# Side-chain swaps in a minibinder against Emticicia DinB

The starting design is a 74-residue minibinder that lays its second and third helices against the damage-inducible protein DinB from Emticicia. All structures are computed, and every effect on binding is judged by a model rather than by experiment.

Target sequence (possibly one domain of the protein): MKAYFQKLFEHEHWANVKVLETFLEARQVSDRTHEIISHMAAAQTIWIERMNGITSDTKVWSVYEKETLKGLFDANYQALQALIDNEDFDRVVHYTNSRGEHHSSILSDILTHMALHASYHRGQIILLIKGQVEKLPATDYIFYYR

Starting design: SDEADELIEELERLLKSGELSEDTRQVLRALLRQLKSAKRRHHHEDRKKGSDSSIKKFFRSARQVIDDVIKRLR

The two are predicted to dock like this:
Amino acid sequence: MKAYFQKLFEHEHWANVKVLETFLEARQVSDRTHEIISHMAAAQTIWIERMNGITSDTKVWSVYEKETLKGLFDANYQALQALIDNEDFDRVVHYTNSRGEHHSSILSDILTHMALHASYHRGQIILLIKGQVEKLPATDYIFYYR
Amino acid sequence: SDEADELIEELERLLKSGELSEDTRQVLRALLRQLKSAKRRHHHEDRKKGSDSSIKKFFRSARQVIDDVIKRLR
Repeated sequence: MKAYFQKLFEHEHWANVKVLETFLEARQVSDRTHEIISHMAAAQTIWIERMNGITSDTKVWSVYEKETLKGLFDANYQALQALIDNEDFDRVVHYTNSRGEHHSSILSDILTHMALHASYHRGQIILLIKGQVEKLPATDYIFYYR
Repeated sequence: SDEADELIEELERLLKSGELSEDTRQVLRALLRQLKSAKRRHHHEDRKKGSDSSIKKFFRSARQVIDDVIKRLR
């Protein structure tokens, strides 16, 4: 599982950076697009903190400064890879969601969720910036490893 | 470890500043929590690791976030 998740998140990070670069190049972007890309970074932070047993005040929906987004994605990626290097993927993670509800999830399911969640929102951003950039990025997983 | 301590001290200084937006404060607080956690895990597990390159890359990325925030304040 370690090598699988390392490859999965290497692609995710590359894809997130490609979409971020395209977002920054777009002539006009909606507030909604900015909210979604900020949410992608915030969600990464929240899940990393949950997996590390950290209580967090990070909001699920925020709007981060554009200049901060690249560094935040980079920091989250490196923190996530460090976590993957040293984890028991069958470990149960206990956490409280933003509504105060207690949940538990297997670590490998959390990692899978993070990748699917990022892919979902990258798709939303691409639809929202279509027509605002010269060229849309191709971020398909299989193309990265082909 | 000295790199992590420097980053933590600089973050704590920035968070005492009254000139940050709430969203920026949340980013920096999250980063501070992650740095402290990574420092403790790295120290505790250091004897067993074959490589610490991922954690050092995290420290470098954290420095970039801090530098970007400082640049905006000027």

Helix 2 of the binder runs along the target's loop from Ile54 to Tyr64, with salt bridges to the target's Glu49 and Asp57. Helix 3 lies against a target helix bearing Gly71, Ala75 and Ala79. Each design below is made from, and compared with, the best one so far, called the template.

## 1. R29E

The binder's Arg29 forms a salt bridge with the target's Asp57, and R29E reverses its charge. The swap is expected to reduce affinity, and the starting design remains the template. No reliable pose emerges, plausibly because an attraction to Asp57 has become a repulsion.

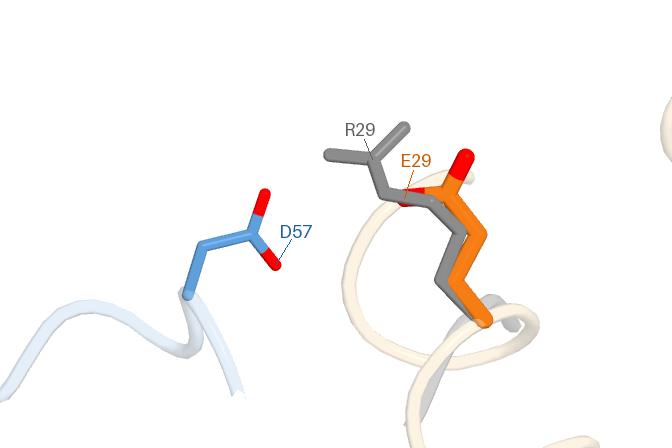
R29E beside the target's Asp57, with the old side chain gray, the new one orange and target residues blue. Throughout, dashed lines are the polar contacts of just the one model drawn; only those that persist from model to model count as bonds in the text.

## 2. E45R

E45R changes a binder loop residue that has no consistent contact with the target. The predicted effect is neutral, and the template is unchanged. Arg45 reaches the target's Asn86, but this peripheral contact seems to add little.

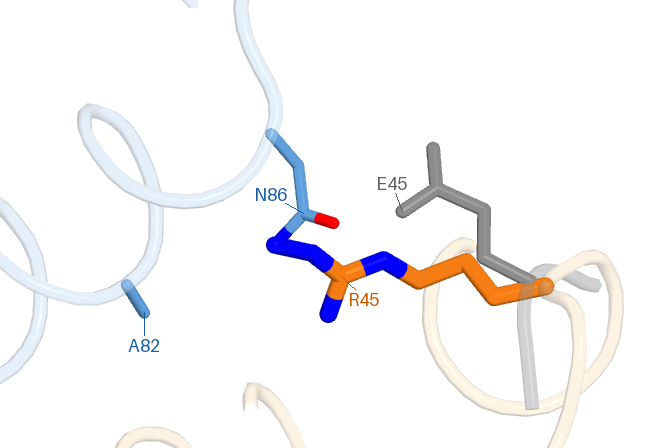
E45R with the target's Ala82 and Asn86.

## 3. R33H, S54M, S61E and A62G

The binder's Arg33 forms salt bridges with the target's Glu49 and Asp57, packs against Ile54 and hydrogen-bonds to Ser56 and Thr58. On helix 3, Ser54 meets the target's Ala82 and Asp85, Ser61 its Asp74 and Ala75, and Ala62 grazes Ala75.

Together, R33H, S54M, S61E and A62G are expected to reduce affinity sharply. The design cannot be placed with confidence. Histidine lacks arginine's reach and dependable charge, and Glu61 would bring an acid near the target's Asp74, but the causes cannot be separated.

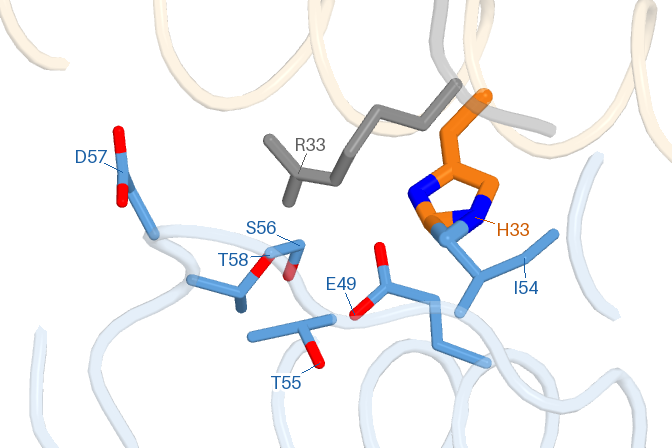
R33H with the target's Glu49 and its stretch from Ile54 to Thr58.

## 4. S61A

S61A removes the hydroxyl from the binder's Ser61, which rests on the target's Asp74 and Ala75. The predicted effect is positive, and this design becomes the template. Ala61 keeps the same partners. A methyl group probably suits Ala75 better than a hydroxyl does, and alanine also favors helix formation.

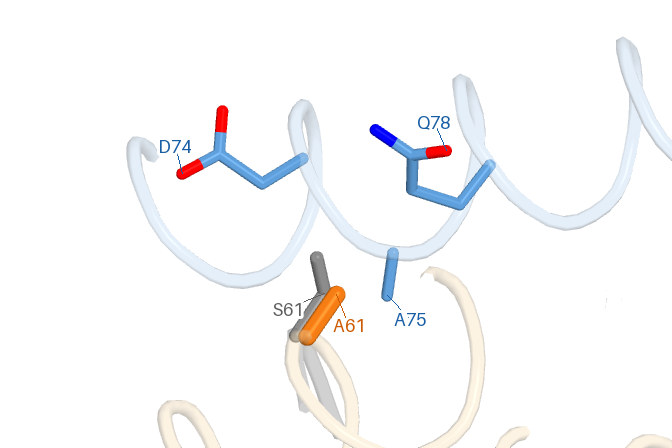
S61A with the target's Asp74, Ala75 and Gln78.

## 5. D23S, Q26L, R33E and Q34M

These swaps all fall on helix 2. The binder's Asp23 lies against the target's Tyr64, Gln26 hydrogen-bonds to the backbone of its Lys59, Arg33 pairs with its Glu49 and Asp57, and Gln34 makes only glancing contacts.

The combination is expected to reduce affinity and is discarded. Ser23 only brushes the target, Leu26 loses steady contact, and Glu33 retains just the packing on Ile54. Met34 gains the target's Ile48, and the binder's Ser21 and Thr24 hydrogen-bond to its Glu65, apparently without making up for the lost polar contacts.

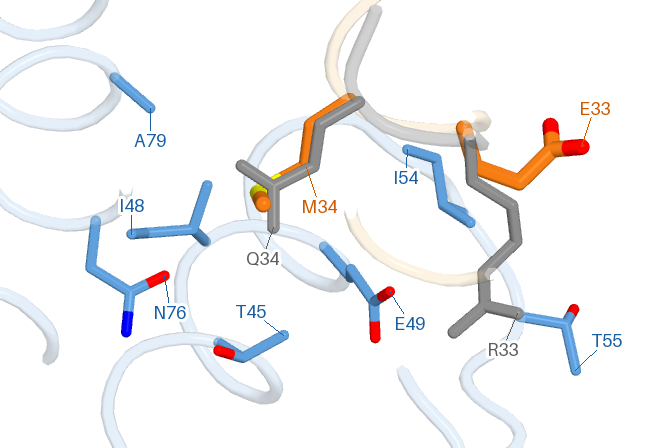
R33E and Q34M with target residues including Ile48, Glu49 and Ile54.

## 6. R72F

The binder's Arg72 packs against the target's Glu65 and Glu67, with a salt bridge to Glu65 and a hydrogen bond to Thr68. R72F is expected to leave affinity about the same, so the template stands. Phe72 keeps the packing without the polar bonds, suggesting that these are dispensable.

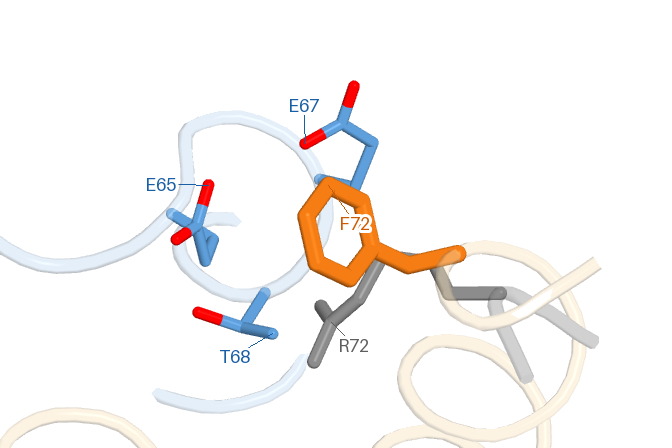
R72F with the target's Glu65, Glu67 and Thr68.

## 7. R72M

R72M replaces the same arginine, which contacts the target's Glu65, Glu67 and Thr68. The swap is expected to enhance affinity and enters the template. Met72 packs on both glutamates, as phenylalanine does, so the contacts do not explain the difference. A flexible, uncharged chain may simply fit better than a rigid ring.

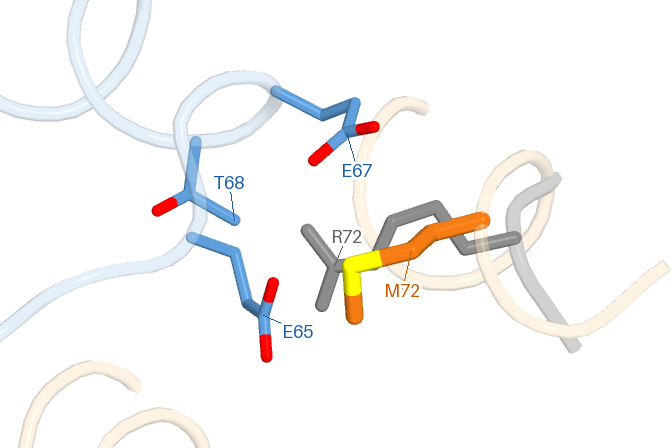
R72M with the target's Glu65, Glu67 and Thr68.

## 8. Q26N, R33L, F58Y and V65I

The binder's Gln26 holds the backbone of the target's Lys59, and Arg33 pairs with its Glu49 and Asp57. Phe58 covers the target's Ala75 and Ala79, while Val65 sits on its Gly71.

For Q26N, R33L, F58Y and V65I together, the predicted effect is negative. The shorter Asn26 bonds to the backbone of Asp57 instead, and Leu33 packs on Ile54 and Ser56 without salt bridges. Tyr58 adds the target's Gln78 and Ile65 its Leu72, so the loss more likely originates in helix 2.

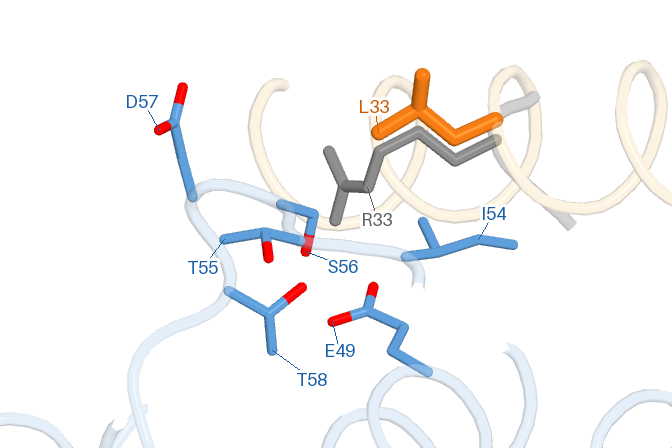
R33L with the target's Glu49, Ile54, Ser56 and Asp57.

## 9. D23G, Q26N, R29E and R33Q

This design alters the binder residues along the target's loop: Asp23 on Val63 and Tyr64, Gln26 on Thr58 and Lys59, and Arg29 and Arg33, which share Asp57.

A large reduction in affinity is expected. Gly23 and Gln33 hardly reach the target, Asn26 shifts to its Tyr64, and Glu29 has no steady partner. New contacts appear elsewhere, but they probably cannot replace the salt bridges of both arginines.

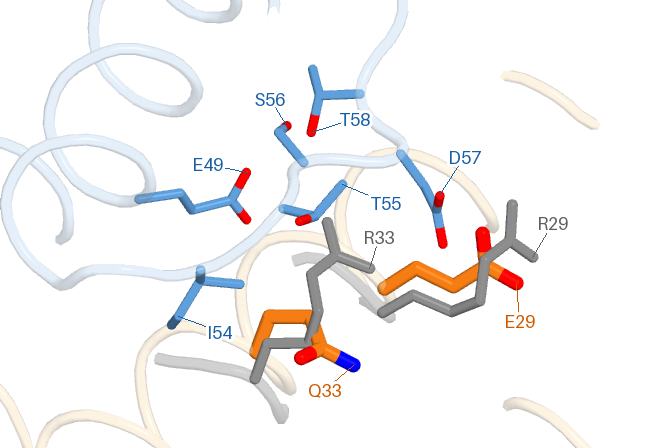
R33Q and R29E with the target's Glu49, Ile54 and Asp57.

## 10. V27I, R41L, G50R and F58Y

The binder's Val27 packs against the target's Tyr64 and Leu72, and Phe58 against its Ala75 and Ala79. Arg41 only grazes the target's Asn52, and Gly50 has no regular contact.

V27I, R41L, G50R and F58Y are jointly expected to enhance affinity, and all pass into the template. Ile27 offers more nonpolar surface to the same partners, Arg50 hydrogen-bonds to Asn52, and Tyr58 extends to Gln78. Leu41 makes no steady contact, while the binder's Gln34 settles on the target's Glu49. Fuller packing and the new bond may both help, but no single swap can be credited.

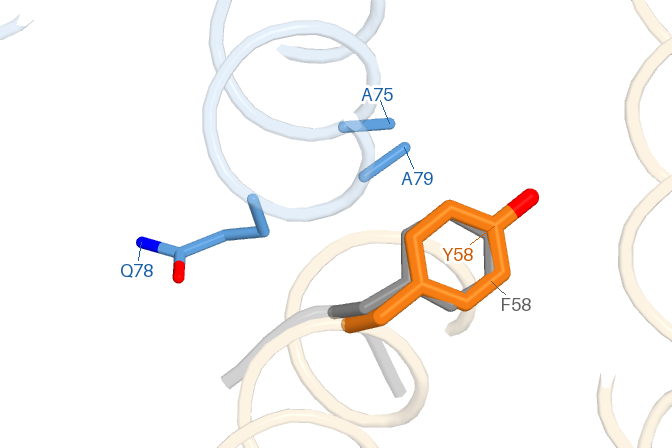
F58Y with the target's Ala75, Gln78 and Ala79.

## 11. T24R

T24R lengthens a binder residue that lightly touches the target's Glu65. The predicted effect is strongly negative. Arg24 does form a salt bridge with Glu65, but the binder's Asp23 loses the target's Val63 and Tyr64, and Gln34 leaves Glu49. The long side chain may gain its partner by unseating helix 2.

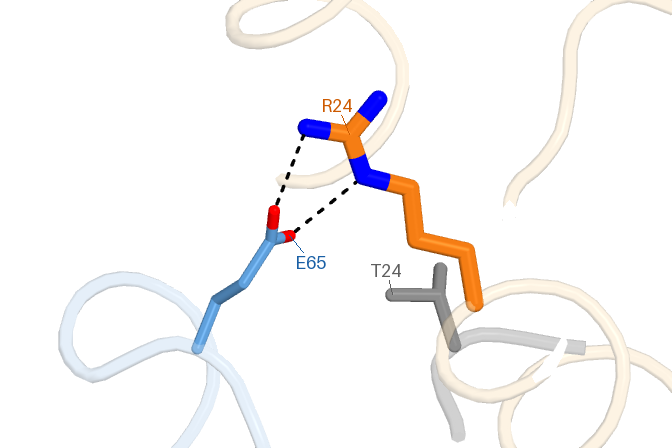
T24R with the target's Glu65.

## 12. D23T, R29F, R33T and V65A

Here the swaps replace the binder's Asp23, which lies on the target's Val63 and Tyr64; Arg29 and Arg33, which bind its Asp57; and Val65, which covers its Gly71.

They are expected to reduce affinity greatly, and no dependable pose results. Neither phenylalanine nor threonine can form a salt bridge, and alanine may leave a gap over Gly71.

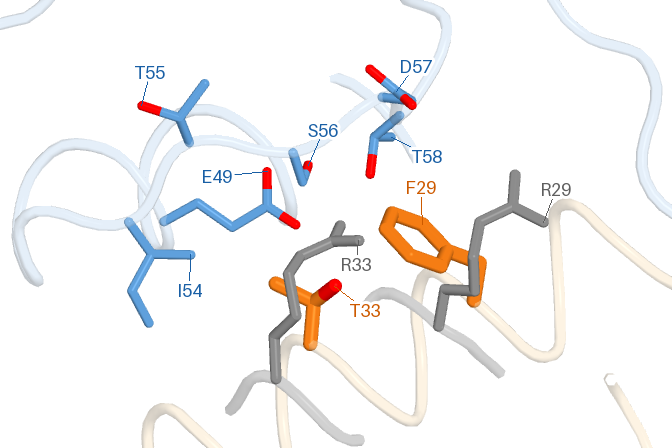
R33T and R29F with the target's Glu49, Ile54 and Asp57.

## 13. Q26D, R33D, A61L and D68T

In the template, Gln26 hydrogen-bonds to the target's Lys59 and Ser62, and Arg33 pairs with its Glu49 and Asp57. Ala61 rests on the target's Ala75, and Asp68 skims its Glu67 and Gly71.

The predicted effect of these swaps is heavily negative, with the binder's placement uncertain. Asp33 would face acidic residues and Leu61 may crowd the target helix, though neither is tested alone.

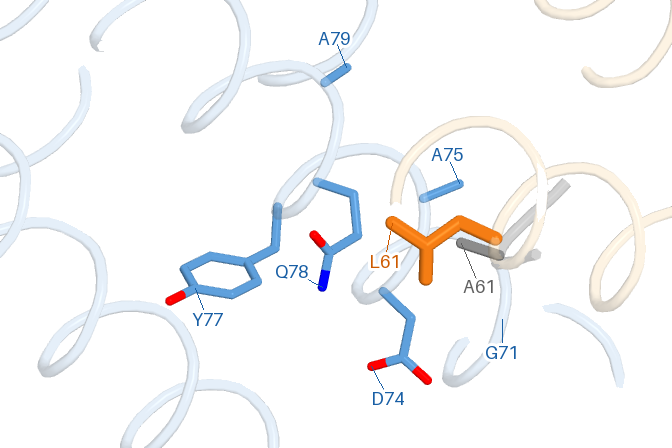
A61L laid onto the earlier design's pose, with target residues including Asp74, Ala75 and Gln78.

## 14. I27N, S37K, Y58N and A61V

The binder's Ile27 packs on the target's Tyr64 and Leu72, Ser37 on its Ile54, Tyr58 on its Ala75, Gln78 and Ala79, and Ala61 on its Ala75.

This set is expected to reduce affinity substantially and yields no convincing pose. The asparagines would put polar amides on largely nonpolar surfaces, while lysine and valine add bulk where small residues sat.

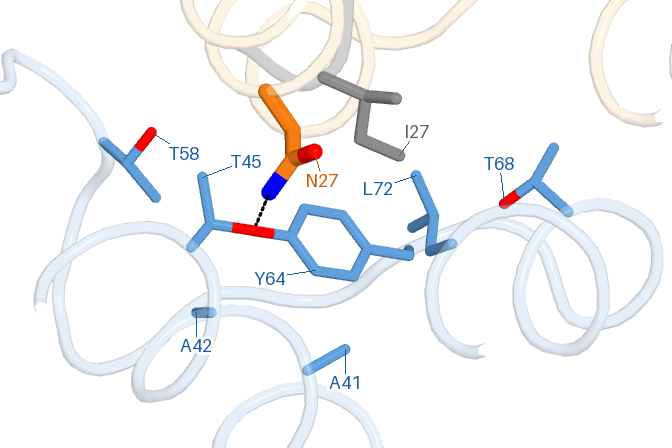
I27N with target residues including Thr45, Tyr64 and Leu72.

## 15. M72L

M72L changes the binder residue now lying against the target's Glu65 and Thr68. Little change in affinity is expected, and methionine stays. Leu72 of the binder packs on the target's Glu65 and Glu67, suggesting that either aliphatic chain serves.

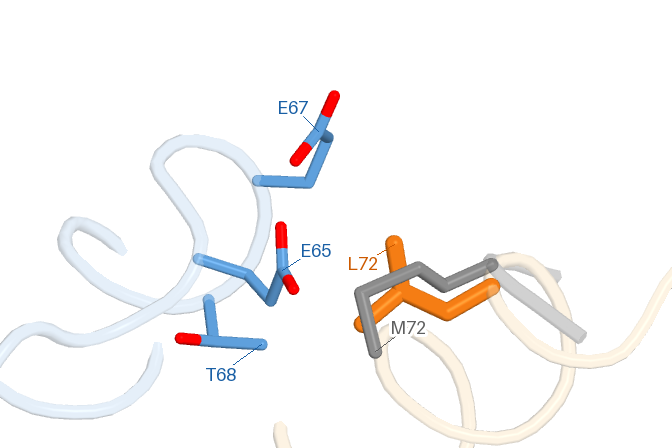
M72L with the target's Glu65, Glu67 and Thr68.

## 16. S54D

The binder's Ser54 touches the target's Ala82, and S54D gives it a negative charge. The predicted effect is negligible, leaving the template as it is. Asp54 keeps Ala82 and also meets the target's Asp85. Added packing may offset the like charges, or water may screen them at this edge.

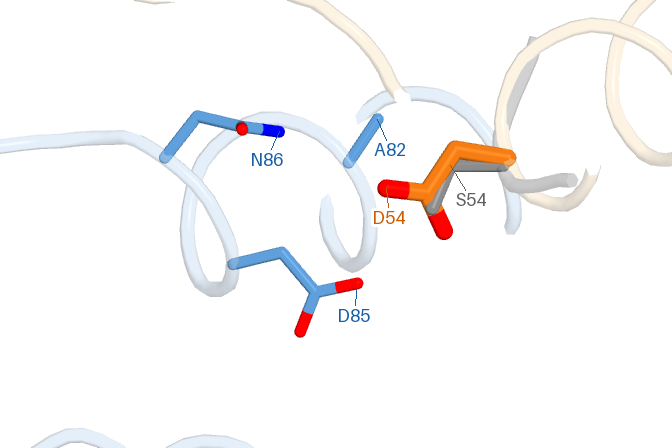
S54D with the target's Ala82, Asp85 and Asn86.

## 17. V65N

V65N replaces the binder's valine over the target's Gly71 with a polar residue of similar size. The swap is expected to reduce affinity markedly, and no trustworthy pose remains. Glycine's lack of a side chain lets the helices approach closely, so an amide here would probably be buried without good partners.

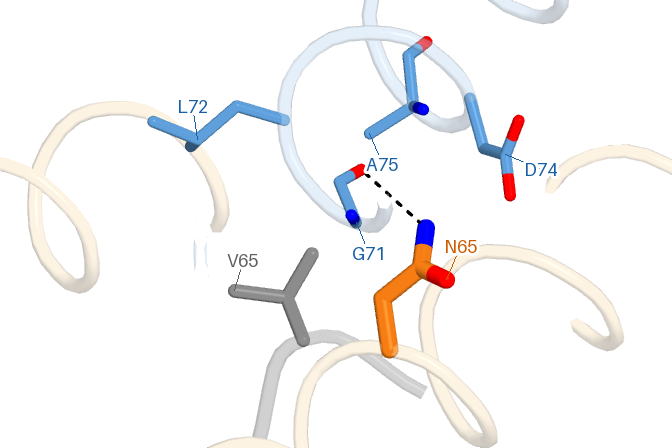
V65N with the target's Gly71, Leu72, Asp74 and Ala75.

## 18. Q34L

The binder's Gln34 packs against the target's Glu49. For Q34L the predicted effect is negative, and the swap is not kept. Leu34 adds the target's Ile48, but the binder's contacts along the target loop rearrange: Asp23 finds new partners, Gln26 loses Ser62, and Arg29 loses Asp57. That broken salt bridge may outweigh the extra packing.

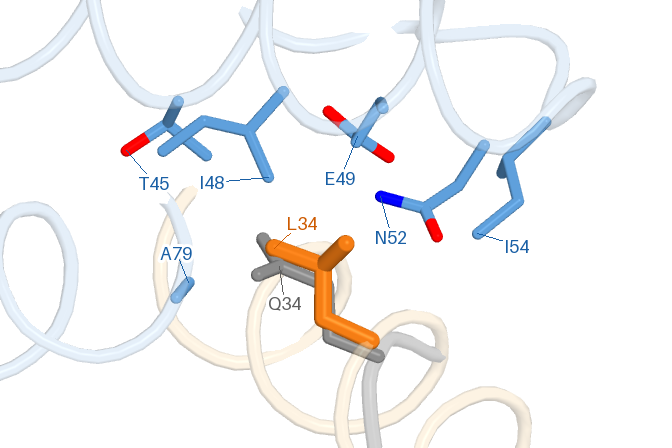
Q34L with target residues including Ile48, Glu49 and Ile54.

## What the target favors

The best design overall is design 10, which carries V27I, R41L, G50R, F58Y, S61A and R72M. Its interface is modelled with confidence, and its predicted affinity is far above that of the starting design.

Final design: SDEADELIEELERLLKSGELSEDTRQILRALLRQLKSAKRLHHHEDRKKRSDSSIKKYFRAARQVIDDVIKMLR

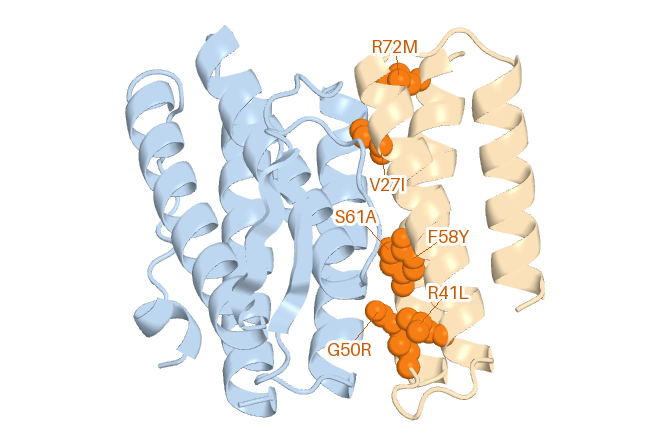
The final complex, with the target pale blue, the binder pale orange and side chains that differ from the start as orange spheres.

On helix 2, the predictions favor arginines at binder positions 29 and 33, facing the target's Asp57 and Glu49. Every design replacing either fares worse, although only Arg29 is swapped alone. Gln26 supplies hydrogen bonds to the target loop, and Ile27 a nonpolar contact with its Tyr64 and Leu72.

On helix 3, they favor close, mostly nonpolar packing: an aromatic ring at 58 over the target's Ala75 and Ala79, a small alanine at 61, valine at 65 over its Gly71, and methionine or leucine at 72. Binder positions 45 and 54 tolerate the changes tried.

The predictions disfavor acids at binder positions 29 and 33, a polar amide at 65, and swaps such as T24R and Q34L, which gain a local contact while disturbing the hold of helix 2 on the target's loop.